Mutations in a minibinder designed against a bacterial peroxiredoxin

The target was a peroxiredoxin from a Verrucomicrobiales bacterium.

Target sequence: METLADKLKVDLKPKRKVLIIIDADPRTNPRAAEAVRLAGGVCVWEQVEVNIVLHHAAAHALGEAAADLPEGKMYKQFLPMVREKGGRVYVMPDDQTMEALDTEVILKNHIKEPALAELAAEAAIVIRF

Starting binder sequence: SESEEEQRRRFERRLRRVGRRYGLSEEIKEEARRLYRKNREYFTSEREIESLVIGLRIPRALQ

Predicted complex (target, then binder):
């Protein structure tokens, strides 16, 4: 039986925040998959919280056809892993990308500029791809 | 079905291959082994092991 103190220690430990902002279009630019692979490797570090922002065309990585993208396995494997490890995967699509995504994906994951600014301000490091 | 020891041996072979390819220090390899033991289900291919090693650069920079 876990003690209450053990559960509280896990919940109370300060985590260093890593924000990964992906601008690369996953349909054409391999840097998007590189970013997601990096997120997977970093998010296993228990003192780190990884959050991802899929900016503009990068939001296609959460599309229903993401497995068919170049290196699509990386999105299907590591984006859920980041979430399982306690991080968030946000989208900030431009108008063109917003029209191409399921409404449910947008509703569940959309981040607005003020919240993004707070994430960036709280992050120990911000990495852009 | 593959036992834990067989999985560990496969991971170690891949870690050695990746370590030679990228010139990894023993310190980095020990961190990768620790993280592998805690997260075995995510690191079954060489590409996934490479992600683990690359990802360790960020936590090290934060220390």
């Amino acid at each position: 039986m876990e003690t209450l103190a053990d559960k509280l220690k896990v919940d109370l430990k300060p985590k260093r925040k890593v924000l990964i902002i992906i601008d690369a279009d996953p349909r054409t630019n391999p840097r998007a998959a590189e970013a997601v692979r990096l997120a997977g490797g970093v998010c296993v570090w228990e003192q780190v919280e990884v959050n991802i922002v899929l900016h503009h065309a990068a939001a296609h990585a959460l599309g229903e056809a993401a497995a068919d993208l170049p290196e699509g396995k990386m999105y299907k494997q590591f984006l859920p892993m980041v979430r399982e490890k306690g991080g968030r995967v946000y989208v900030m699509p431009d108008d063109q990308t917003m029209e191409a995504l399921d409404t449910e994906v947008i509703l569940k994951n959309h981040i607005k500029e003020p919240a993004l600014a707070e994430l960036a301000a709280e992050a120990a490091i911000v990495i852009r791809f | 079905s593959e036992s834990e020891e067989e999985q560990r041996r496969r991971f170690e072979r891949r870690l050695r291959r990746v370590g030679r390819r990228y010139g990894l220090s023993e310190e980095i390899k020990e961190e990768a082994r620790r993280l592998y033991r805690k997260n075995r289900e995510y690191f079954t291919s060489e590409r996934e092991i490479e992600s683990l090693v690359i990802g360790l650069r960020i936590p090290r920079a934060l220390q």

All structures and changes in binding were computed predictions, and none was checked by experiment.

The first candidate, R47H+E48R+L52M, had weaker predicted binding than the starting design. All three mutations lay in binder helix 3. Neither binder could be placed reliably on the target, so contacts could not explain the difference, and the starting sequence remained the working design.

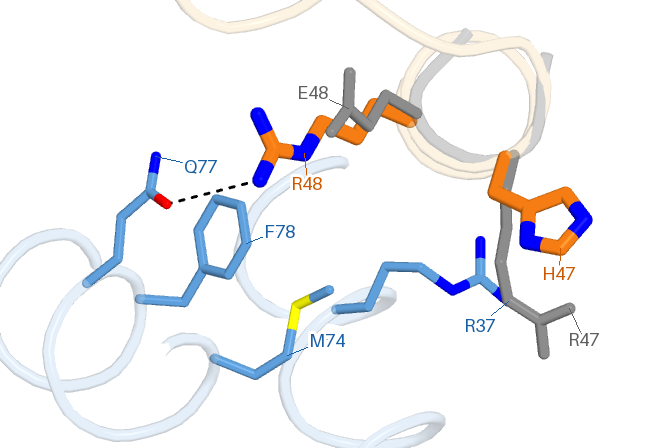
E48R and R47H near target R37, M74, Q77 and F78, with the old binder superposed on the new placement (old side chains gray, new ones orange, target residues blue). Each close-up shows one of several predicted models, with close polar atoms joined by dashes; the text follows the consensus of the predictions, so the two can differ.

P59A, in helix 3, made predicted binding much stronger. The binder now took up a well-defined position, with A59 against target W45. Proline lacks the backbone NH needed for helical hydrogen bonding, so alanine probably let this stretch form a more regular helix against the target. This candidate became the working design.

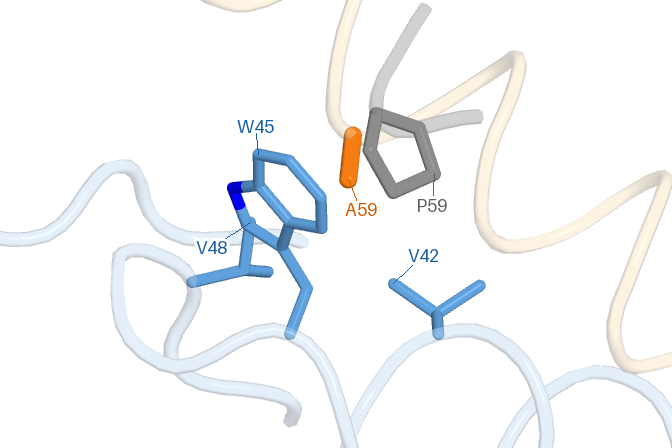
P59A beside target V42, W45 and V48.

L35M+Y42F+S51Q was expected to hurt binding. In binder helix 2, M35 reached target W45 as well as V44, while F42 stayed against target Q77, F78 and M81 but lacked the tyrosine's hydrogen bonds to Q77 and E84. In helix 3, Q51 gained contact with target L38 but lost the serine's hydrogen bond to the target R37 backbone. The polar losses may have outweighed the added packing.

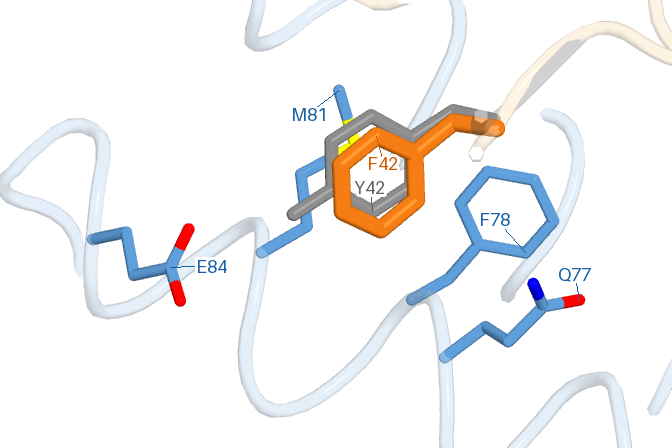
Y42F with target Q77, F78, M81 and E84.

With R34A+S51R+L56I, predicted binding was much weaker, and the binder's placement became uncertain. In the working design, binder R34 in helix 2 formed a salt bridge with target E46, and binder L56 in helix 3 lay against target W45. Removing that bridge, putting an arginine beside target R37, or adding a β-branched residue to the helix could each have contributed.

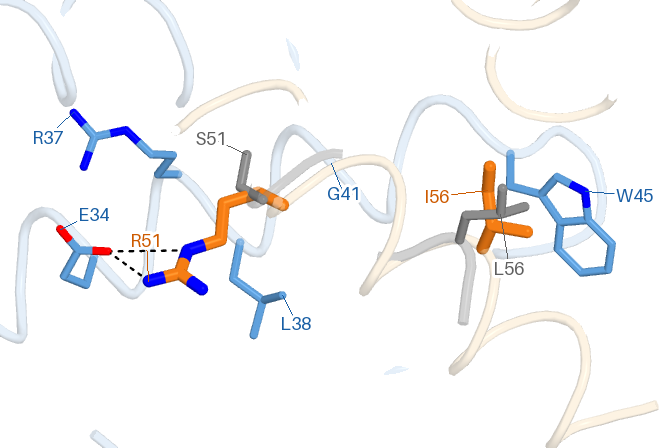
S51R and L56I near target E34, R37, L38, G41 and W45.

K38R+E41D+R47Q was predicted to be harmful. The helix 2 mutations changed little: R38 kept the salt bridge to target E46, and D41 still only grazed target Q77. In helix 3, Q47 removed a positive charge from beside target R37 but also gave up a salt bridge to target E71, possibly an unfavorable trade.

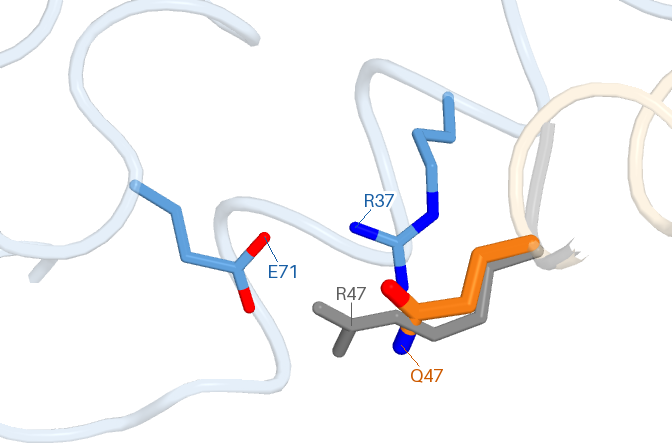
R47Q with target R37 and E71.

E41R+G55L+L62A weakened predicted binding greatly and left no reliable model of the complex. Binder G55 in helix 3 had been in light contact with target L38, G41 and V42, where a leucine may not have had room. Binder L62, near the end of that helix, had rested on target R16 and I125, a surface that alanine would cover less well.

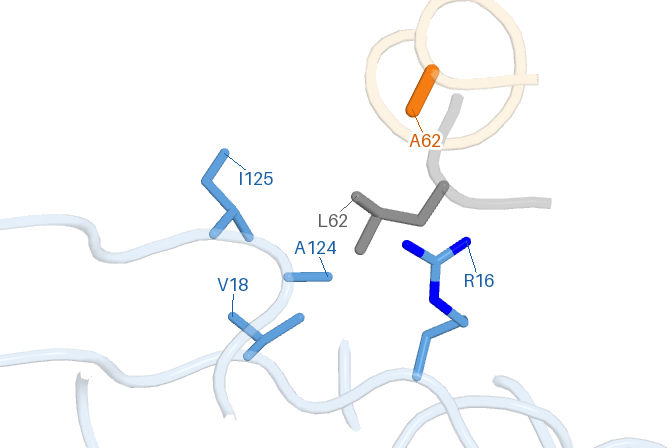
L62A near target R16, V18, A124 and I125, with the candidate superposed on the working design.

The candidate F43V+E48P+A59V was expected to hurt considerably, and it could not be positioned with confidence. Binder F43, in the loop between helices 2 and 3, had covered target G40, G41, V44 and M81, while binder E48 and A59 had met target F78 and W45, respectively. Loss of the aromatic ring and the entry of two poor helix formers into helix 3 were both plausible causes.

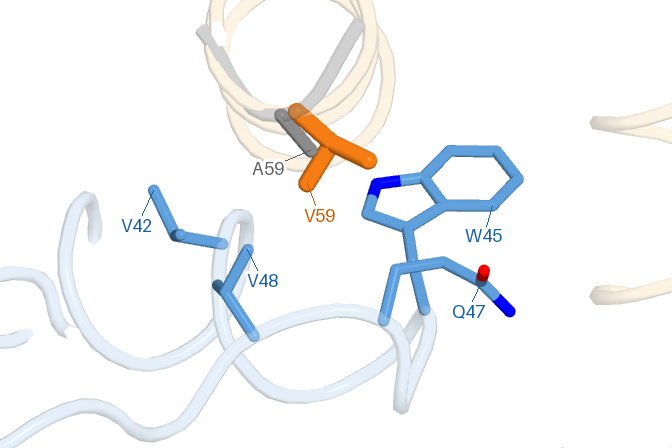
A59V beside target V42, W45, Q47 and V48.

For N39G+Y42M+Q63G, predicted binding was much weaker. In helix 2, G39 lost the asparagine's contact with target V44 and its hydrogen bond to target K85. M42 retained only target M81, giving up Q77, F78 and E84. The binder's terminal Q63 had made only marginal contacts, so the damage more likely arose in helix 2.

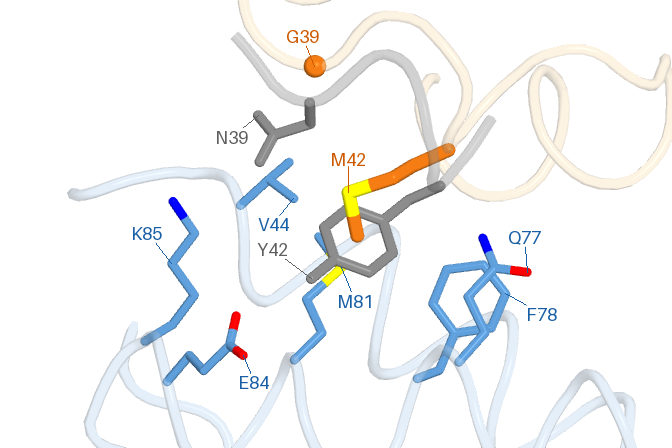
Y42M and N39G with target V44, Q77, F78, M81, E84 and K85.

S51Q alone was predicted to be very harmful. Glutamine touched target R37 and L38 but lost the serine's hydrogen bond to the R37 backbone, perhaps leaving a long polar side chain at the interface without a partner. The penalty exceeded that of L35M+Y42F+S51Q, suggesting that one or both of the other mutations there had partly compensated.

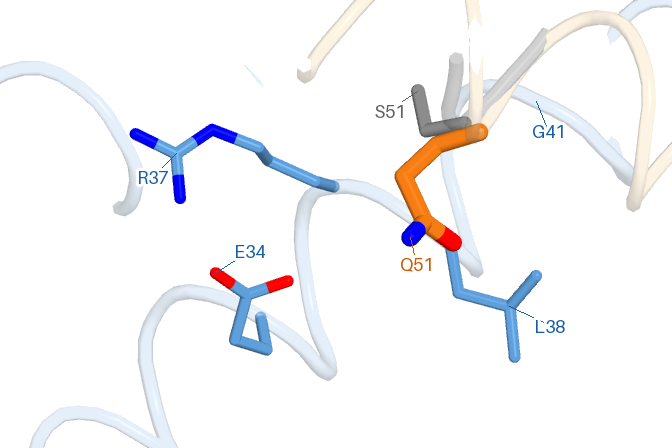
S51Q near target E34, R37, L38 and G41.

N39K+Y42I+G55L gave much weaker predicted binding, with no dependable placement. The mutations removed the side chains that had bonded to target K85 and E84, and would have put a lysine near K85. Leucine again replaced the closely approaching binder G55, so repulsion and crowding were both possible.

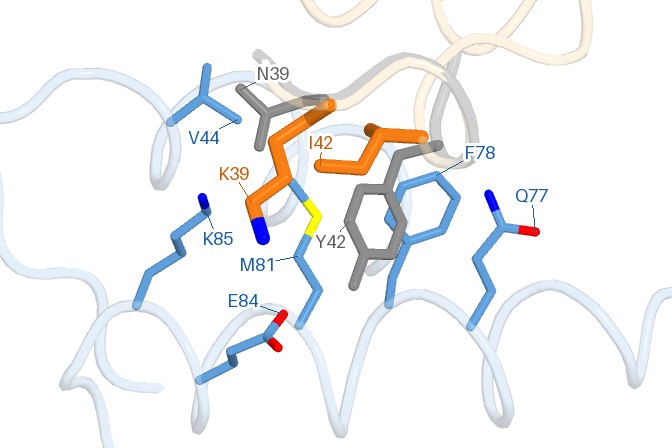
Y42I and N39K near target V44, Q77, F78, M81, E84 and K85, with the candidate overlaid on the working design.

R47E+G55D+A59V, all in helix 3, was expected to hurt badly. The modelled complex was too uncertain to yield contacts. Although glutamate might have suited target R37, it replaced the salt-bridge partner of target E71 with a like charge. Aspartate would have faced nonpolar target L38 and V42, and valine may have fitted poorly beside target W45.

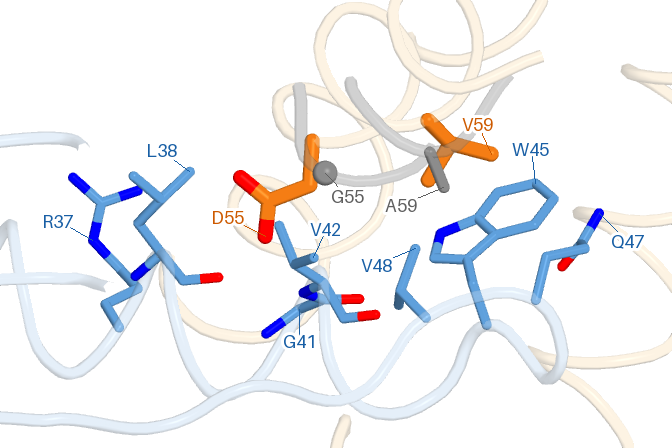
G55D and A59V with target R37, L38, G41, V42, W45, Q47 and V48.

G19A+R47K+S51A was predicted to be helpful. Binder A19 in helix 1 made no persistent target contact. K47 stayed beside target R37 but lost the bridge to target E71, and A51 lay against R37 without the serine's hydrogen bond. The contacts therefore did not explain the gain, though the two alanines may have stabilized their helices. All three mutations entered the working design.

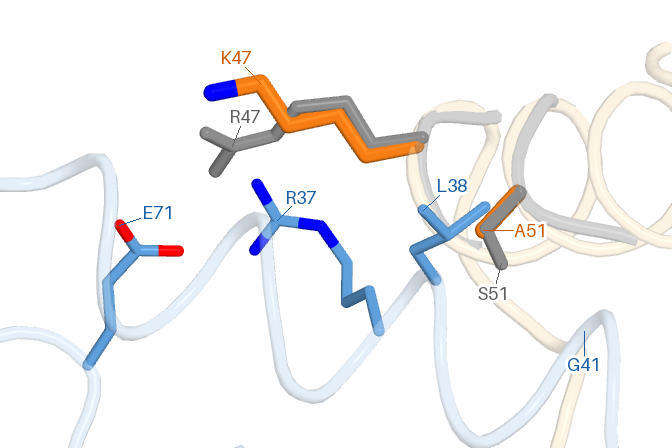
S51A and R47K near target R37, L38, G41 and E71.

With E41T+A51H+L62Y, predicted binding became much weaker. Binder T41 still only brushed target Q77, and H51 added packing and a hydrogen bond to the backbone of target L38. Y62 reached target Q47 but lost the leucine's contacts with target A124 and I125 and its backbone hydrogen bond to target R16. Loosening this end of helix 3 may have outweighed the new contacts.

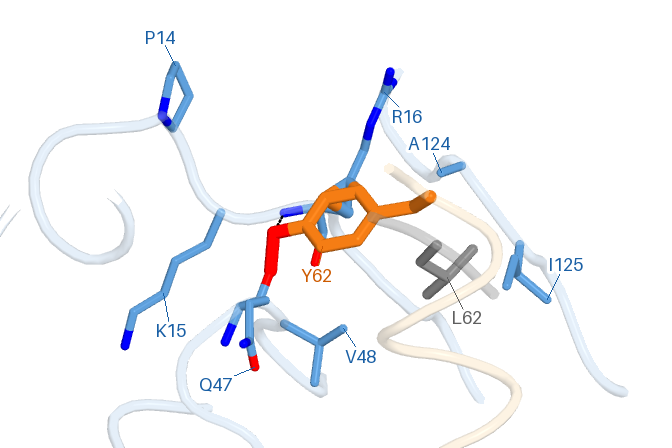
L62Y with target P14, K15, R16, Q47, V48, A124 and I125.

The loop mutation F43Y was predicted to be very harmful. Tyrosine formed a hydrogen bond to the target G40 backbone and met target F78, but lost the phenylalanine's packing against G40, G41, V44 and M81. The bridge from binder R34 to target E46 also disappeared. Accommodating the hydroxyl apparently drew the ring off its nonpolar patch.

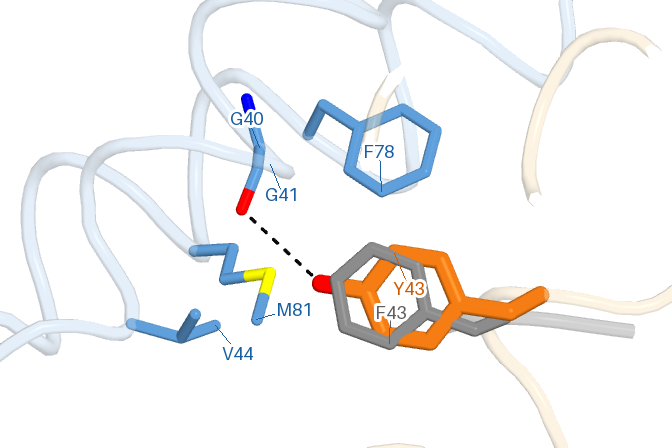
F43Y among target G40, G41, V44, F78 and M81.

R14Y+A32I+L56G strengthened predicted binding. Binder Y14 in helix 1 had no lasting target contact, whereas I32 in helix 2 newly reached target W45. G56 only skimmed that tryptophan, but binder L52 now lay against it and formed a backbone hydrogen bond to it. Removing L56 may have let W45 settle between the two helices, although no mutation was tested alone. Binder K38, I58 and R60 lost their respective contacts with target E46, L38 and W45. This candidate became the working design.

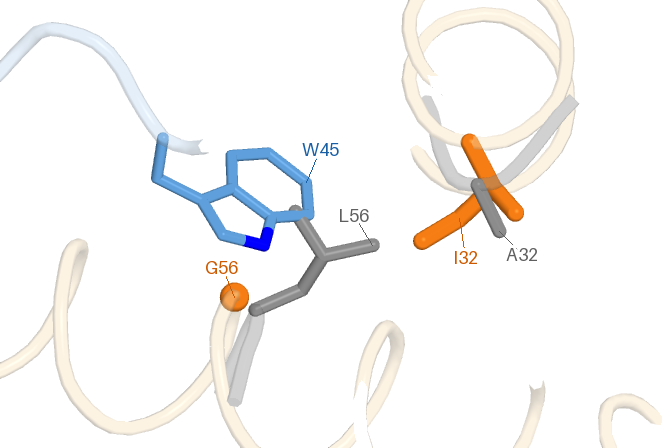
L56G and A32I around target W45.

L52Y, in helix 3, was expected to hurt greatly. Tyrosine kept both interactions with target W45 and added target V44, but binder I32, R34 and N39 lost their respective links to target W45, E46 and K85. The larger ring may have pushed helix 2 away from the target.

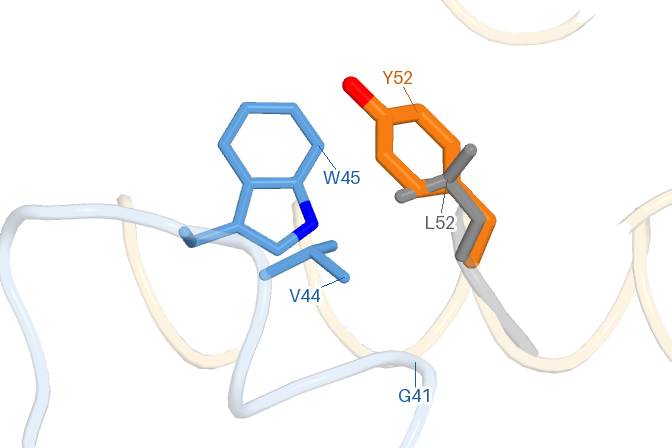
L52Y beside target G41, V44 and W45.

Predicted binding was weaker with N39I. This helix 2 mutation exchanged the hydrogen bond to target K85 for a glancing contact with target V44. The links from binder R34 to target E46 and from binder Y42 to target E84 were also lost. New packing elsewhere, against target F78 and V48, seemingly could not replace these polar interactions.

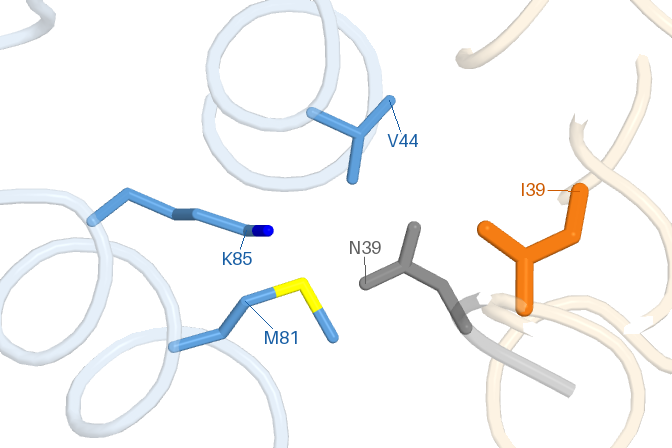
N39I with target V44, M81 and K85.

R34H+F43Y+A51L was predicted to be harmless but no better, and the working design was kept. Binder H34 lost the bridge to target E46, Y43 bonded to the target G40 backbone while touching V44, and L51 reached target L38 as well as R37. Binder E48 gained a salt bridge to target R37, and binder K47 no longer held its charge close to that arginine. Because F43Y alone had been very harmful in the predictions, either its companion mutations or the intervening R14Y+A32I+L56G probably offset it.

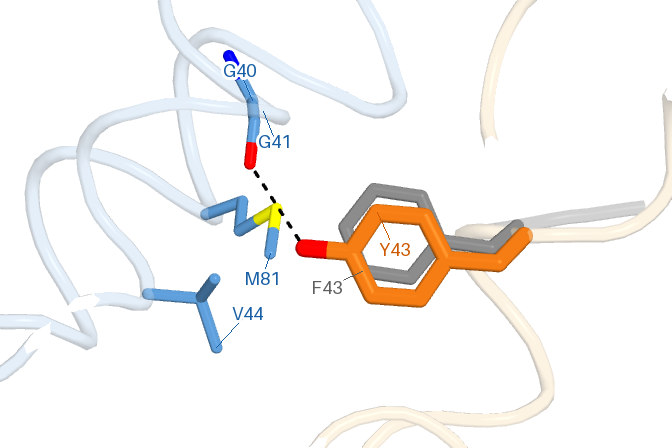
F43Y near target G40, G41, V44 and M81.

The best design overall was R14Y+G19A+A32I+R47K+S51A+L56G+P59A, which had a confidently modelled interface and much stronger predicted binding than the start.

Final binder sequence: SESEEEQRRRFERYLRRVARRYGLSEEIKEEIRRLYRKNREYFTSEKEIEALVIGGRIARALQ

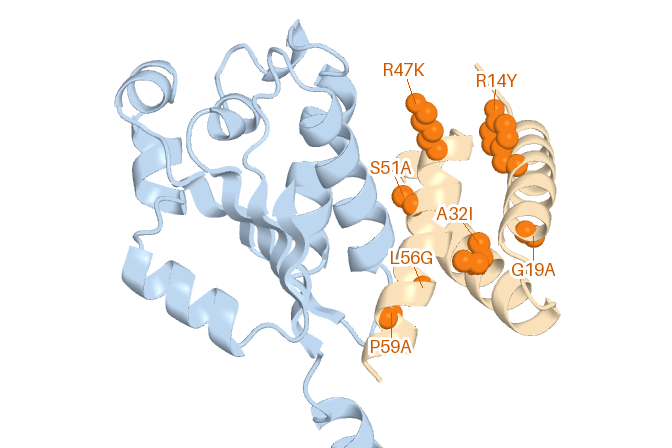
The whole final complex, with the target pale blue, the binder pale orange and side chains that differ from the start as orange spheres.

Taken together, the predictions favored a binder that surrounded target W45 with the aliphatic residues I32, L35, L52 and A59, together with E31. Alanine in place of proline at position 59 was the only gain traced to a single mutation. Along the target helix from R37 to V44, the favored binder presented phenylalanine at 43, alanine at 51, isoleucine at 54 and glycine at 55, with leucine at 51 tolerated in one combination. Binder N39 and Y42 supplied hydrogen bonds to target K85 and E84, and binder L62 anchored helix 3 against target R16, A124 and I125. Binder R34 paired with target E46, although that bridge was not always needed.

The predictions disfavored binder proline at 59, glutamine at 51, tyrosine at 52, isoleucine at 39 and, on its own, tyrosine at 43. Replacing G55, Y42 or L62, or placing valine at 59, also accompanied weaker predicted binding, but only in combinations that left the individual effects unresolved.